User: The target is the putative alternative sigma factor RpoH from Clostridia.

Target sequence: MNINIKKRVERDLKEYPFLLIAVDAGGLGYPTRYDIVKDVKHPSDVKESFVENCAINEEENKMKVDKITRALELIDPIAKDIIEECYFRCIYNQEQIRKKLLMSDTKYYRIKNDAIRKIAISLGYL

Starting minibinder: NPQADELIRVILEEAGRILRQIARARRRSSSERRRKTLRYAAENVVRQAVQLIRQVRRQAREEEAAAAQ

Backbone model:
Amino acid sequence: MNINIKKRVERDLKEYPFLLIAVDAGGLGYPTRYDIVKDVKHPSDVKESFVENCAINEEENKMKVDKITRALELIDPIAKDIIEECYFRCIYNQEQIRKKLLMSDTKYYRIKNDAIRKIAISLGYL
Amino acid sequence: NPQADELIRVILEEAGRILRQIARARRRSSSERRRKTLRYAAENVVRQAVQLIRQVRRQAREEEAAAAQ
């Protein structure tokens, strides 16, 4: 699978929890970043640290949510667990997640990459 | 430090606003998996707020140390 397609799927998965909020609320102020901390000197810096302004329209958000939701329903439970830990929860590194799930390196990355490929197909990138 | 106190207040206000939006989305969801995903979003907002508060406090200490020299 093309590395650029994989990167797009990973970005979409990290955004997905906040796309769920955007679809429900329809407003600004949805955090899309968890790990970037800048110098904070003004109140506007605070808002920028929680919020990434996107030119994504409401219909595009709904379509992306639907496609990812459907893909997650169709993949195996262990693959779902990997996706949730890597992209939705985001507190452990790959080695910690692999050990938590009691997998070899080979099995872990095979299942993860297969899941990402299936999600890429659902999103229309493949 | 009044500047730092003001920024911390703003951080807490913004985090609170986003957390209320997440809580609403969770109440409206019929999907257990979607509610779980939104719980992770809430946890991540709390972690971001803590990191920002720590950053503001570090900056204030550095400014105080620089002014003392």

Model: Nothing here is measured in a lab: structures and outcomes both come from computer prediction.

User: What do K36->R and T37->I do in the binder's second helix? K36 forms a salt bridge with target E84, and T37 rests against target Y16, P17, L20 and F88.

Model: Predicted binding is stronger, so this candidate becomes the reference that later swaps build on. R36 keeps the bridge, and I37 contacts P17 and F88. Isoleucine may suit this hydrophobic patch better than polar threonine, though neither swap is tested alone.

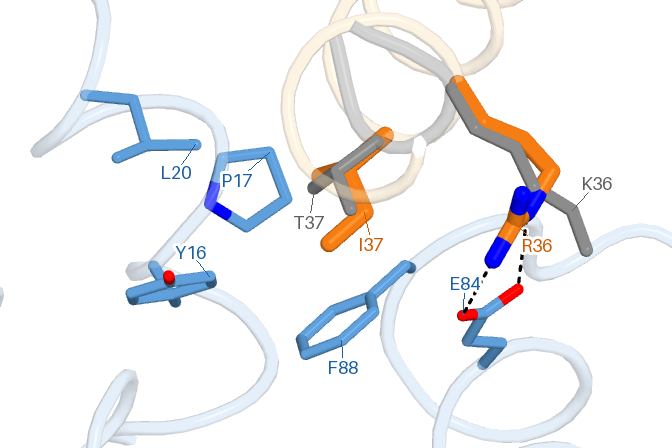
T37->I and K36->R beside target P17, E84 and F88, with old side chains gray, new ones orange and target residues blue. Here and below, any dashes link polar atoms that lie close in one sampled model; the description keeps to bonds found in a majority of the models.

User: What about Q3->G in the first helix, with Y40->R and V56->M in the second? Q3 hydrogen-bonds to target K41's backbone, Y40 lies against target F88 and R89, and V56 meets target V40.

Model: This candidate scores far below the reference and has no reliable placement on the target. R40 might repel R89, and glycine might loosen the helix, but the causes cannot be separated.

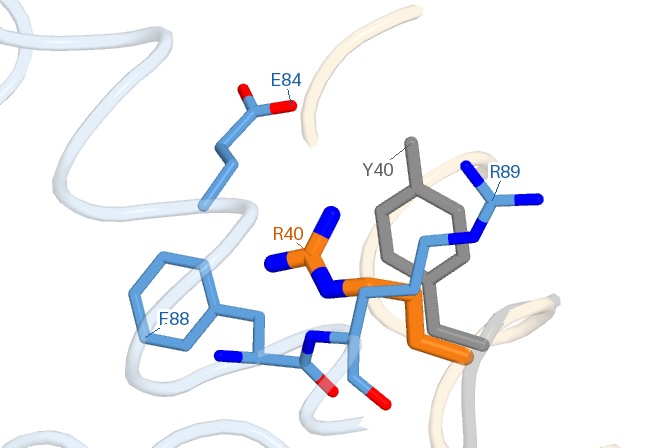
Y40->R overlaid on the reference pose, near target E84, F88 and R89.

User: And I18->F? This first-helix isoleucine touches target P31 and F50.

Model: Predicted binding is essentially unchanged, so I18 stays. F18 keeps F50 and trades P31 for target V51, apparently an even exchange of hydrophobic contacts.

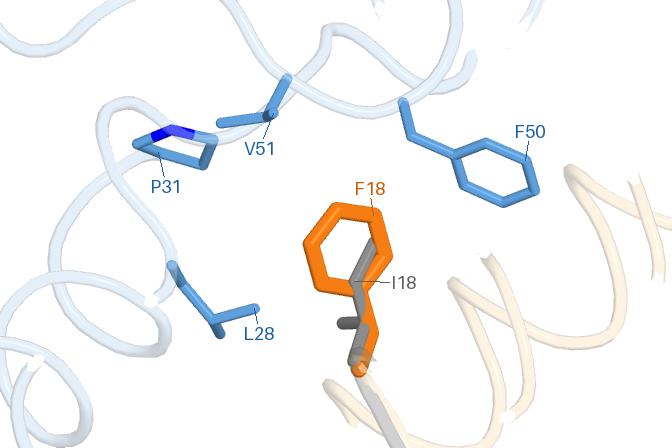
I18->F among target L28, P31, F50 and V51.

User: How do E14->M and R17->F fare in the same helix? E14 leans on target F50, while R17 grazes target V51.

Model: They score about level with the reference and are not kept. M14 still meets F50, and F17 reaches target L28, but binder L38 loses target I21. The gains and losses may cancel.

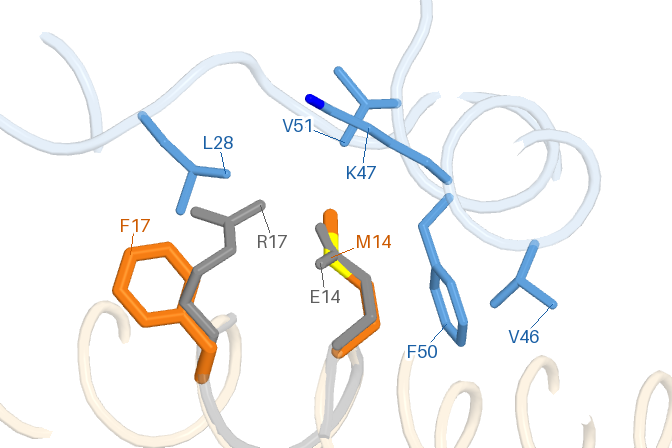
E14->M and R17->F near target L28, F50 and V51.

User: What happens with A15->M and R36->H, one in each helix? A15 sits against target F50, and R36 pairs with target E84.

Model: Predicted binding is weaker. M15 only brushes F50, and H36 makes little contact with E84. Histidine is shorter and mostly uncharged, so the lost salt bridge is a plausible cause, although methionine's bulk could contribute.

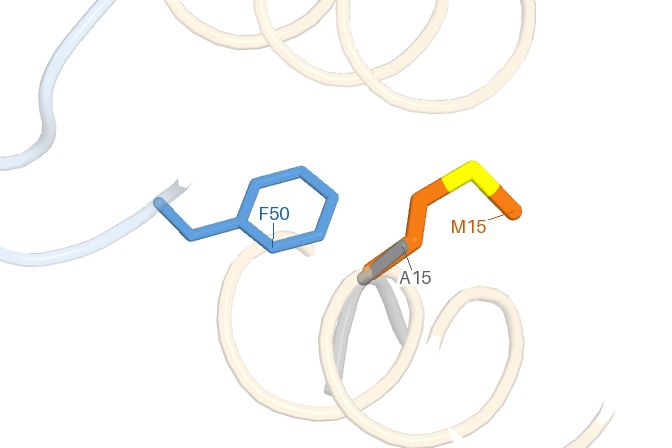
A15->M beside target F50.

User: What about R33->T and Q48->E in the second helix? Binder R33 lies against the similarly charged target K80. Q48 touches target F50 and hydrogen-bonds to target S49's backbone.

Model: The prediction hardly moves, and the reference stands. T33 meets target L72 and hydrogen-bonds to K80, while E48 bonds to S49 and touches target Y34 and F50. These contacts look favorable and do not explain the lack of gain.

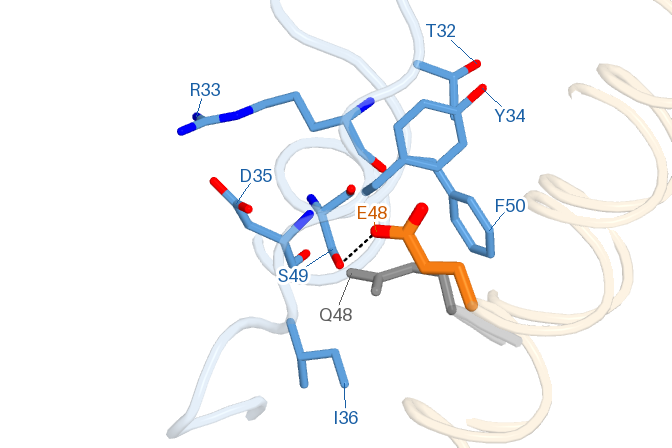
Q48->E near target Y34, S49 and F50.

User: And Q55->N, late in the second helix, where glutamine skims target V37, K38 and D39?

Model: It scores on a par with the reference, so Q55 remains. The shorter N55 still skims V37 and K38, probably replacing one marginal polar contact with another.

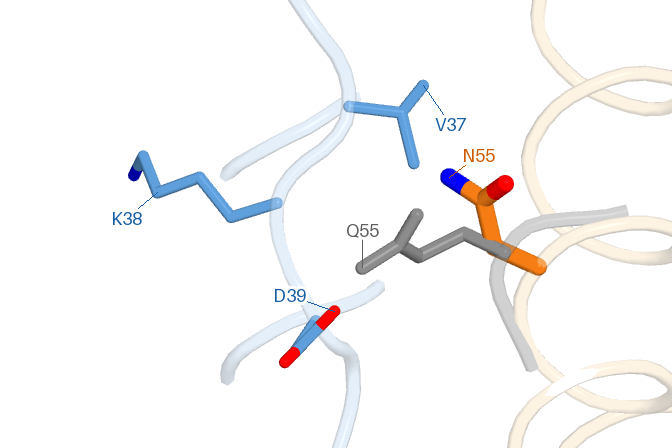
Q55->N beside target V37, K38 and D39.

User: What do V10->M and R17->Y do in the first helix? V10 contacts target P43 and V46, and R17 lightly touches target V51.

Model: Predicted binding stays about the same, and neither is adopted. M10 keeps valine's partners, while Y17 reaches target L28. Extra bulk seems to offer little here.

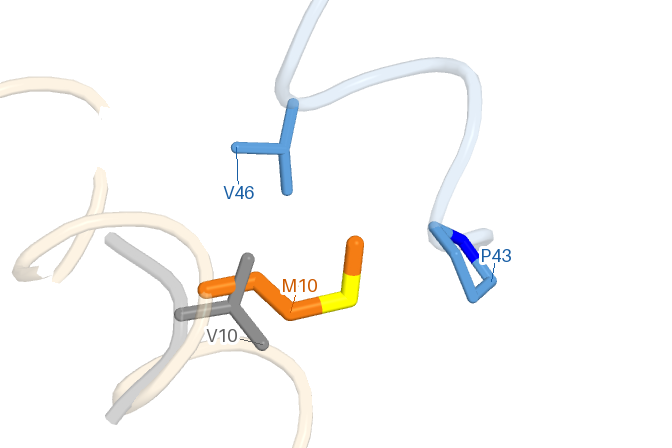
V10->M against target P43 and V46.

User: How about A25->T with R36->Y? First-helix A25 rests on target D24, and R36 bridges to target E84.

Model: The pair scores below the reference. T25 adds a hydrogen bond to D24 and contact with target I21, but Y36 finds no stable partner. As with histidine, losing the positive charge at position 36 is the likely cost, though again a second swap is present.

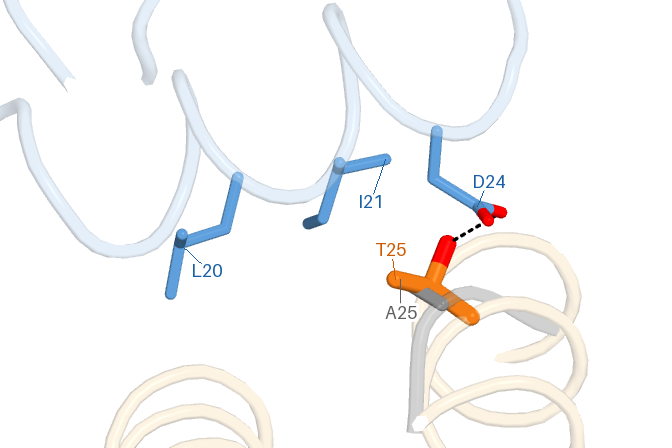
A25->T near target L20, I21 and D24.

User: What does I22->A do? This first-helix isoleucine presses against target I21.

Model: Predicted binding is much stronger, making this the new reference. A22 still touches I21. Binder I37 gains target L20, binder A41 gains target P17, and binder R47 bonds to target R89's backbone, though a few other contacts fade. The smaller side chain probably lets the second helix settle more snugly.

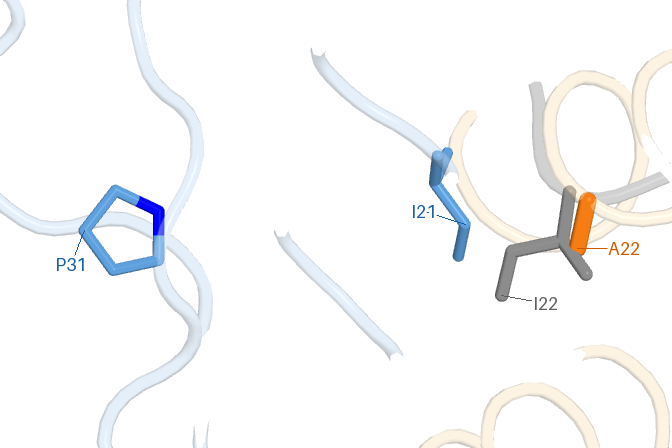
I22->A beside target I21 and P31.

User: What about R17->W in the first helix, with A49->M and Q55->P in the second? R17 grazes target Y30, A49 grazes target F50, and Q55 now hydrogen-bonds to the backbone of target V37 and K38.

Model: This candidate roughly ties with the reference and is set aside. W17 lies against target Y30 and R33, M49 stays marginal, and P55 has no lasting contact. Tryptophan's packing may offset the lost bonds, or these positions may matter little.

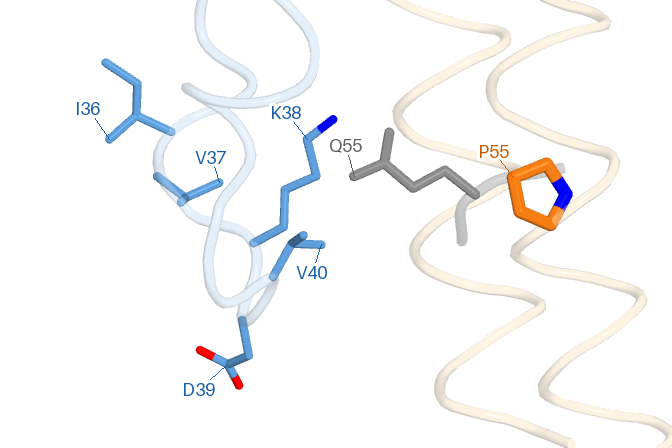
Q55->P near target V37, K38 and V40.

User: And I11->V with Y40->Q? First-helix I11 touches target V46 and F50, while Y40 covers target F88 and R89.

Model: Together they weaken predicted binding. V11 retains both partners, but Q40 keeps only R89. Losing aromatic packing against F88 seems the likelier cause, although the smaller valine could share the blame.

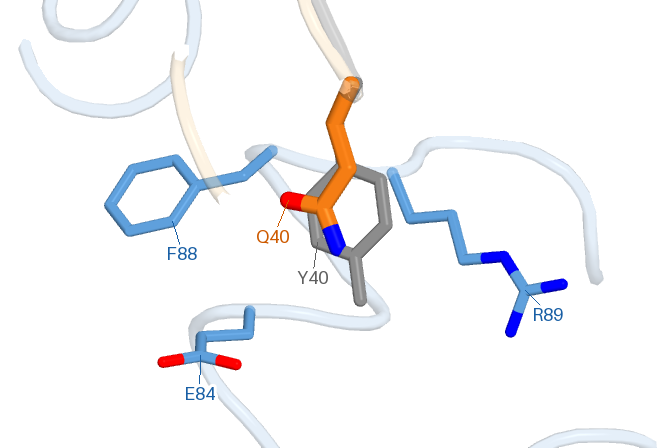
Y40->Q beside target E84, F88 and R89.

User: How do A41->L, V45->T and Q48->K fare along the second helix? A41 contacts target P17 and F18, V45 brushes target F18 and F50, and Q48 rests on F50.

Model: They score above the reference, and all three carry forward. L41 extends to target I21, T45 only skims F50, and K48 lies along target S49 and F50. Leucine may fill the hydrophobic patch more fully, but no candidate isolates its effect.

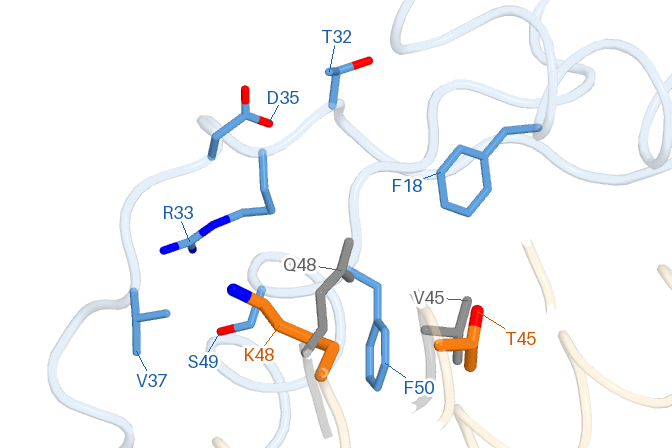
Q48->K and V45->T near target F18, S49 and F50.

User: What about R28->P, where arginine near the first helix's end forms a salt bridge with target D24?

Model: Predicted binding is far weaker, with no dependable bound arrangement. Proline removes the charge and lacks the backbone hydrogen that helices use for bonding, so either effect could be responsible.

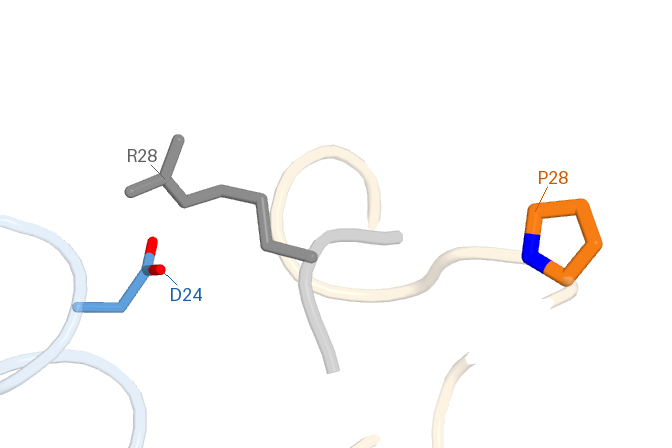
R28->P overlaid on the reference pose, beside target D24.

User: And L7->A, A15->R and R24->L in the first helix? L7 nestles against target V40, K41, H42 and P43. A15 just reaches target F50, and R24 grazes target D24.

Model: This candidate falls far below the reference. Its placement is too uncertain to read contacts from. Trimming L7 may remove an anchor, and a long, charged R15 may fit poorly beside F50.

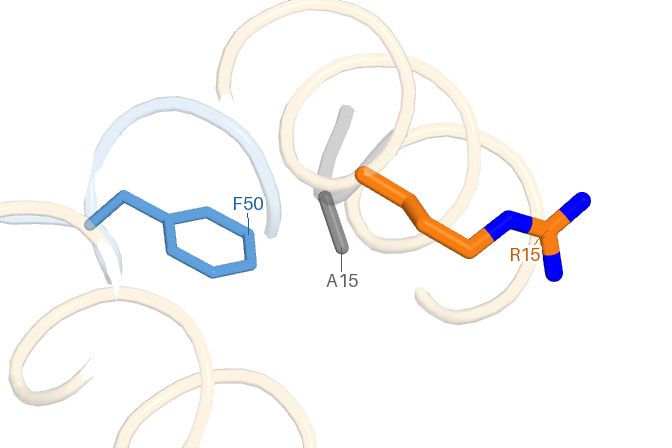
A15->R overlaid on the reference pose, beside target F50.

User: What do R17->K, Q21->K and I37->V do? In the first helix, R17 brushes target Y30 and Q21 meets target I21. In the second, I37 contacts target Y16, P17 and F88.

Model: Much weaker binding is predicted. K17 has no steady partner, yet K21 adds target L28 and a salt bridge to target E52, and V37 adds target L20. Elsewhere, binder Q3 loses its bond to target K41, and binder R33 and R36 lose some packing. The contacts do not clearly explain so large a drop.

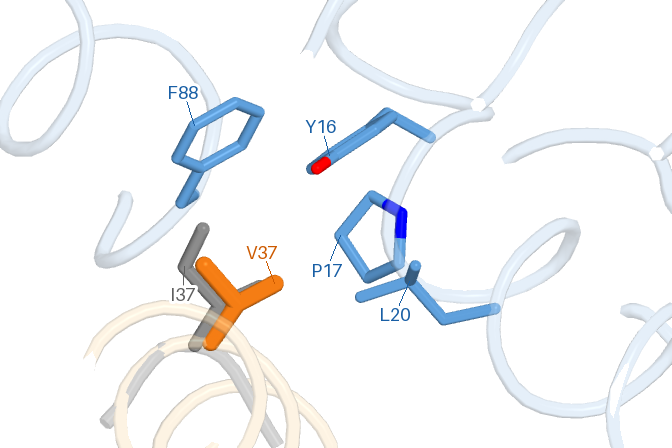
I37->V among target Y16, P17, L20 and F88.

User: How about V10->A and R36->K? V10 touches target P43 and V46, while R36 both leans on target E84 and pairs with its charge.

Model: There is no appreciable change in predicted binding, so the reference holds. A10 keeps both partners and K36 keeps the salt bridge, suggesting that either positive side chain serves.

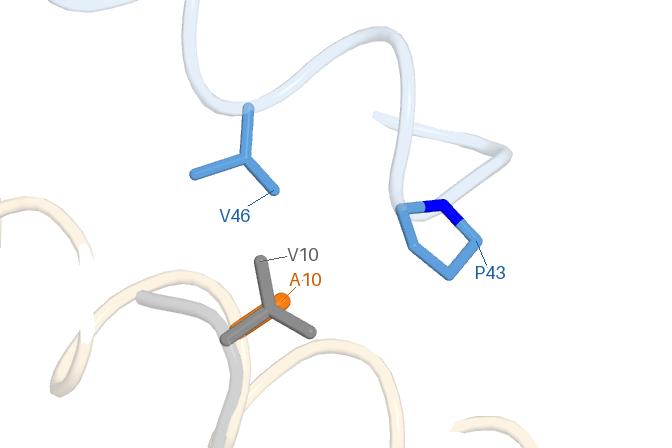
V10->A beside target P43 and V46.

User: Which design is best overall?

Model: The one carrying I22->A, K36->R, T37->I, A41->L, V45->T and Q48->K. It scores far above the start, with a confidently predicted interface.

Final sequence: NPQADELIRVILEEAGRILRQAARARRRSSSERRRRILRYLAENTVRKAVQLIRQVRRQAREEEAAAAQ

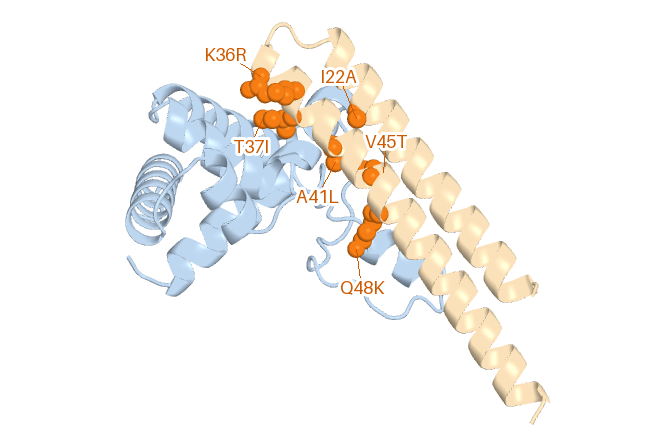
The final complex, with the target pale blue, the binder pale orange and side chains that differ from the start as orange spheres.

User: What does this target want from a binder?

Model: The predictions favor a small residue at binder position 22, facing target I21, where alanine gives the only gain traced to a single swap. Evidence from combined swaps favors hydrophobic I37 and L41 over target P17 and its neighbors, and aromatic Y40 against target F88. In the modelled complex, binder L7 also holds the target's V40 to P43 stretch, while binder I18 and L52 flank target F50.

Positive side chains appear preferred opposite two target acids: arginine or lysine at 36 for E84, and arginine at 28 for D24. Binder positions 10 and 55 tolerate variety, and aromatics at 17 bring no evident gain.

The predictions argue against proline at 28 and, less directly, against uncharged residues at 36, losing the ring at 40, bulk at 15 and trimming L7. They also disfavor combining lysines at 17 and 21 with valine at 37, despite the new contacts that combination makes.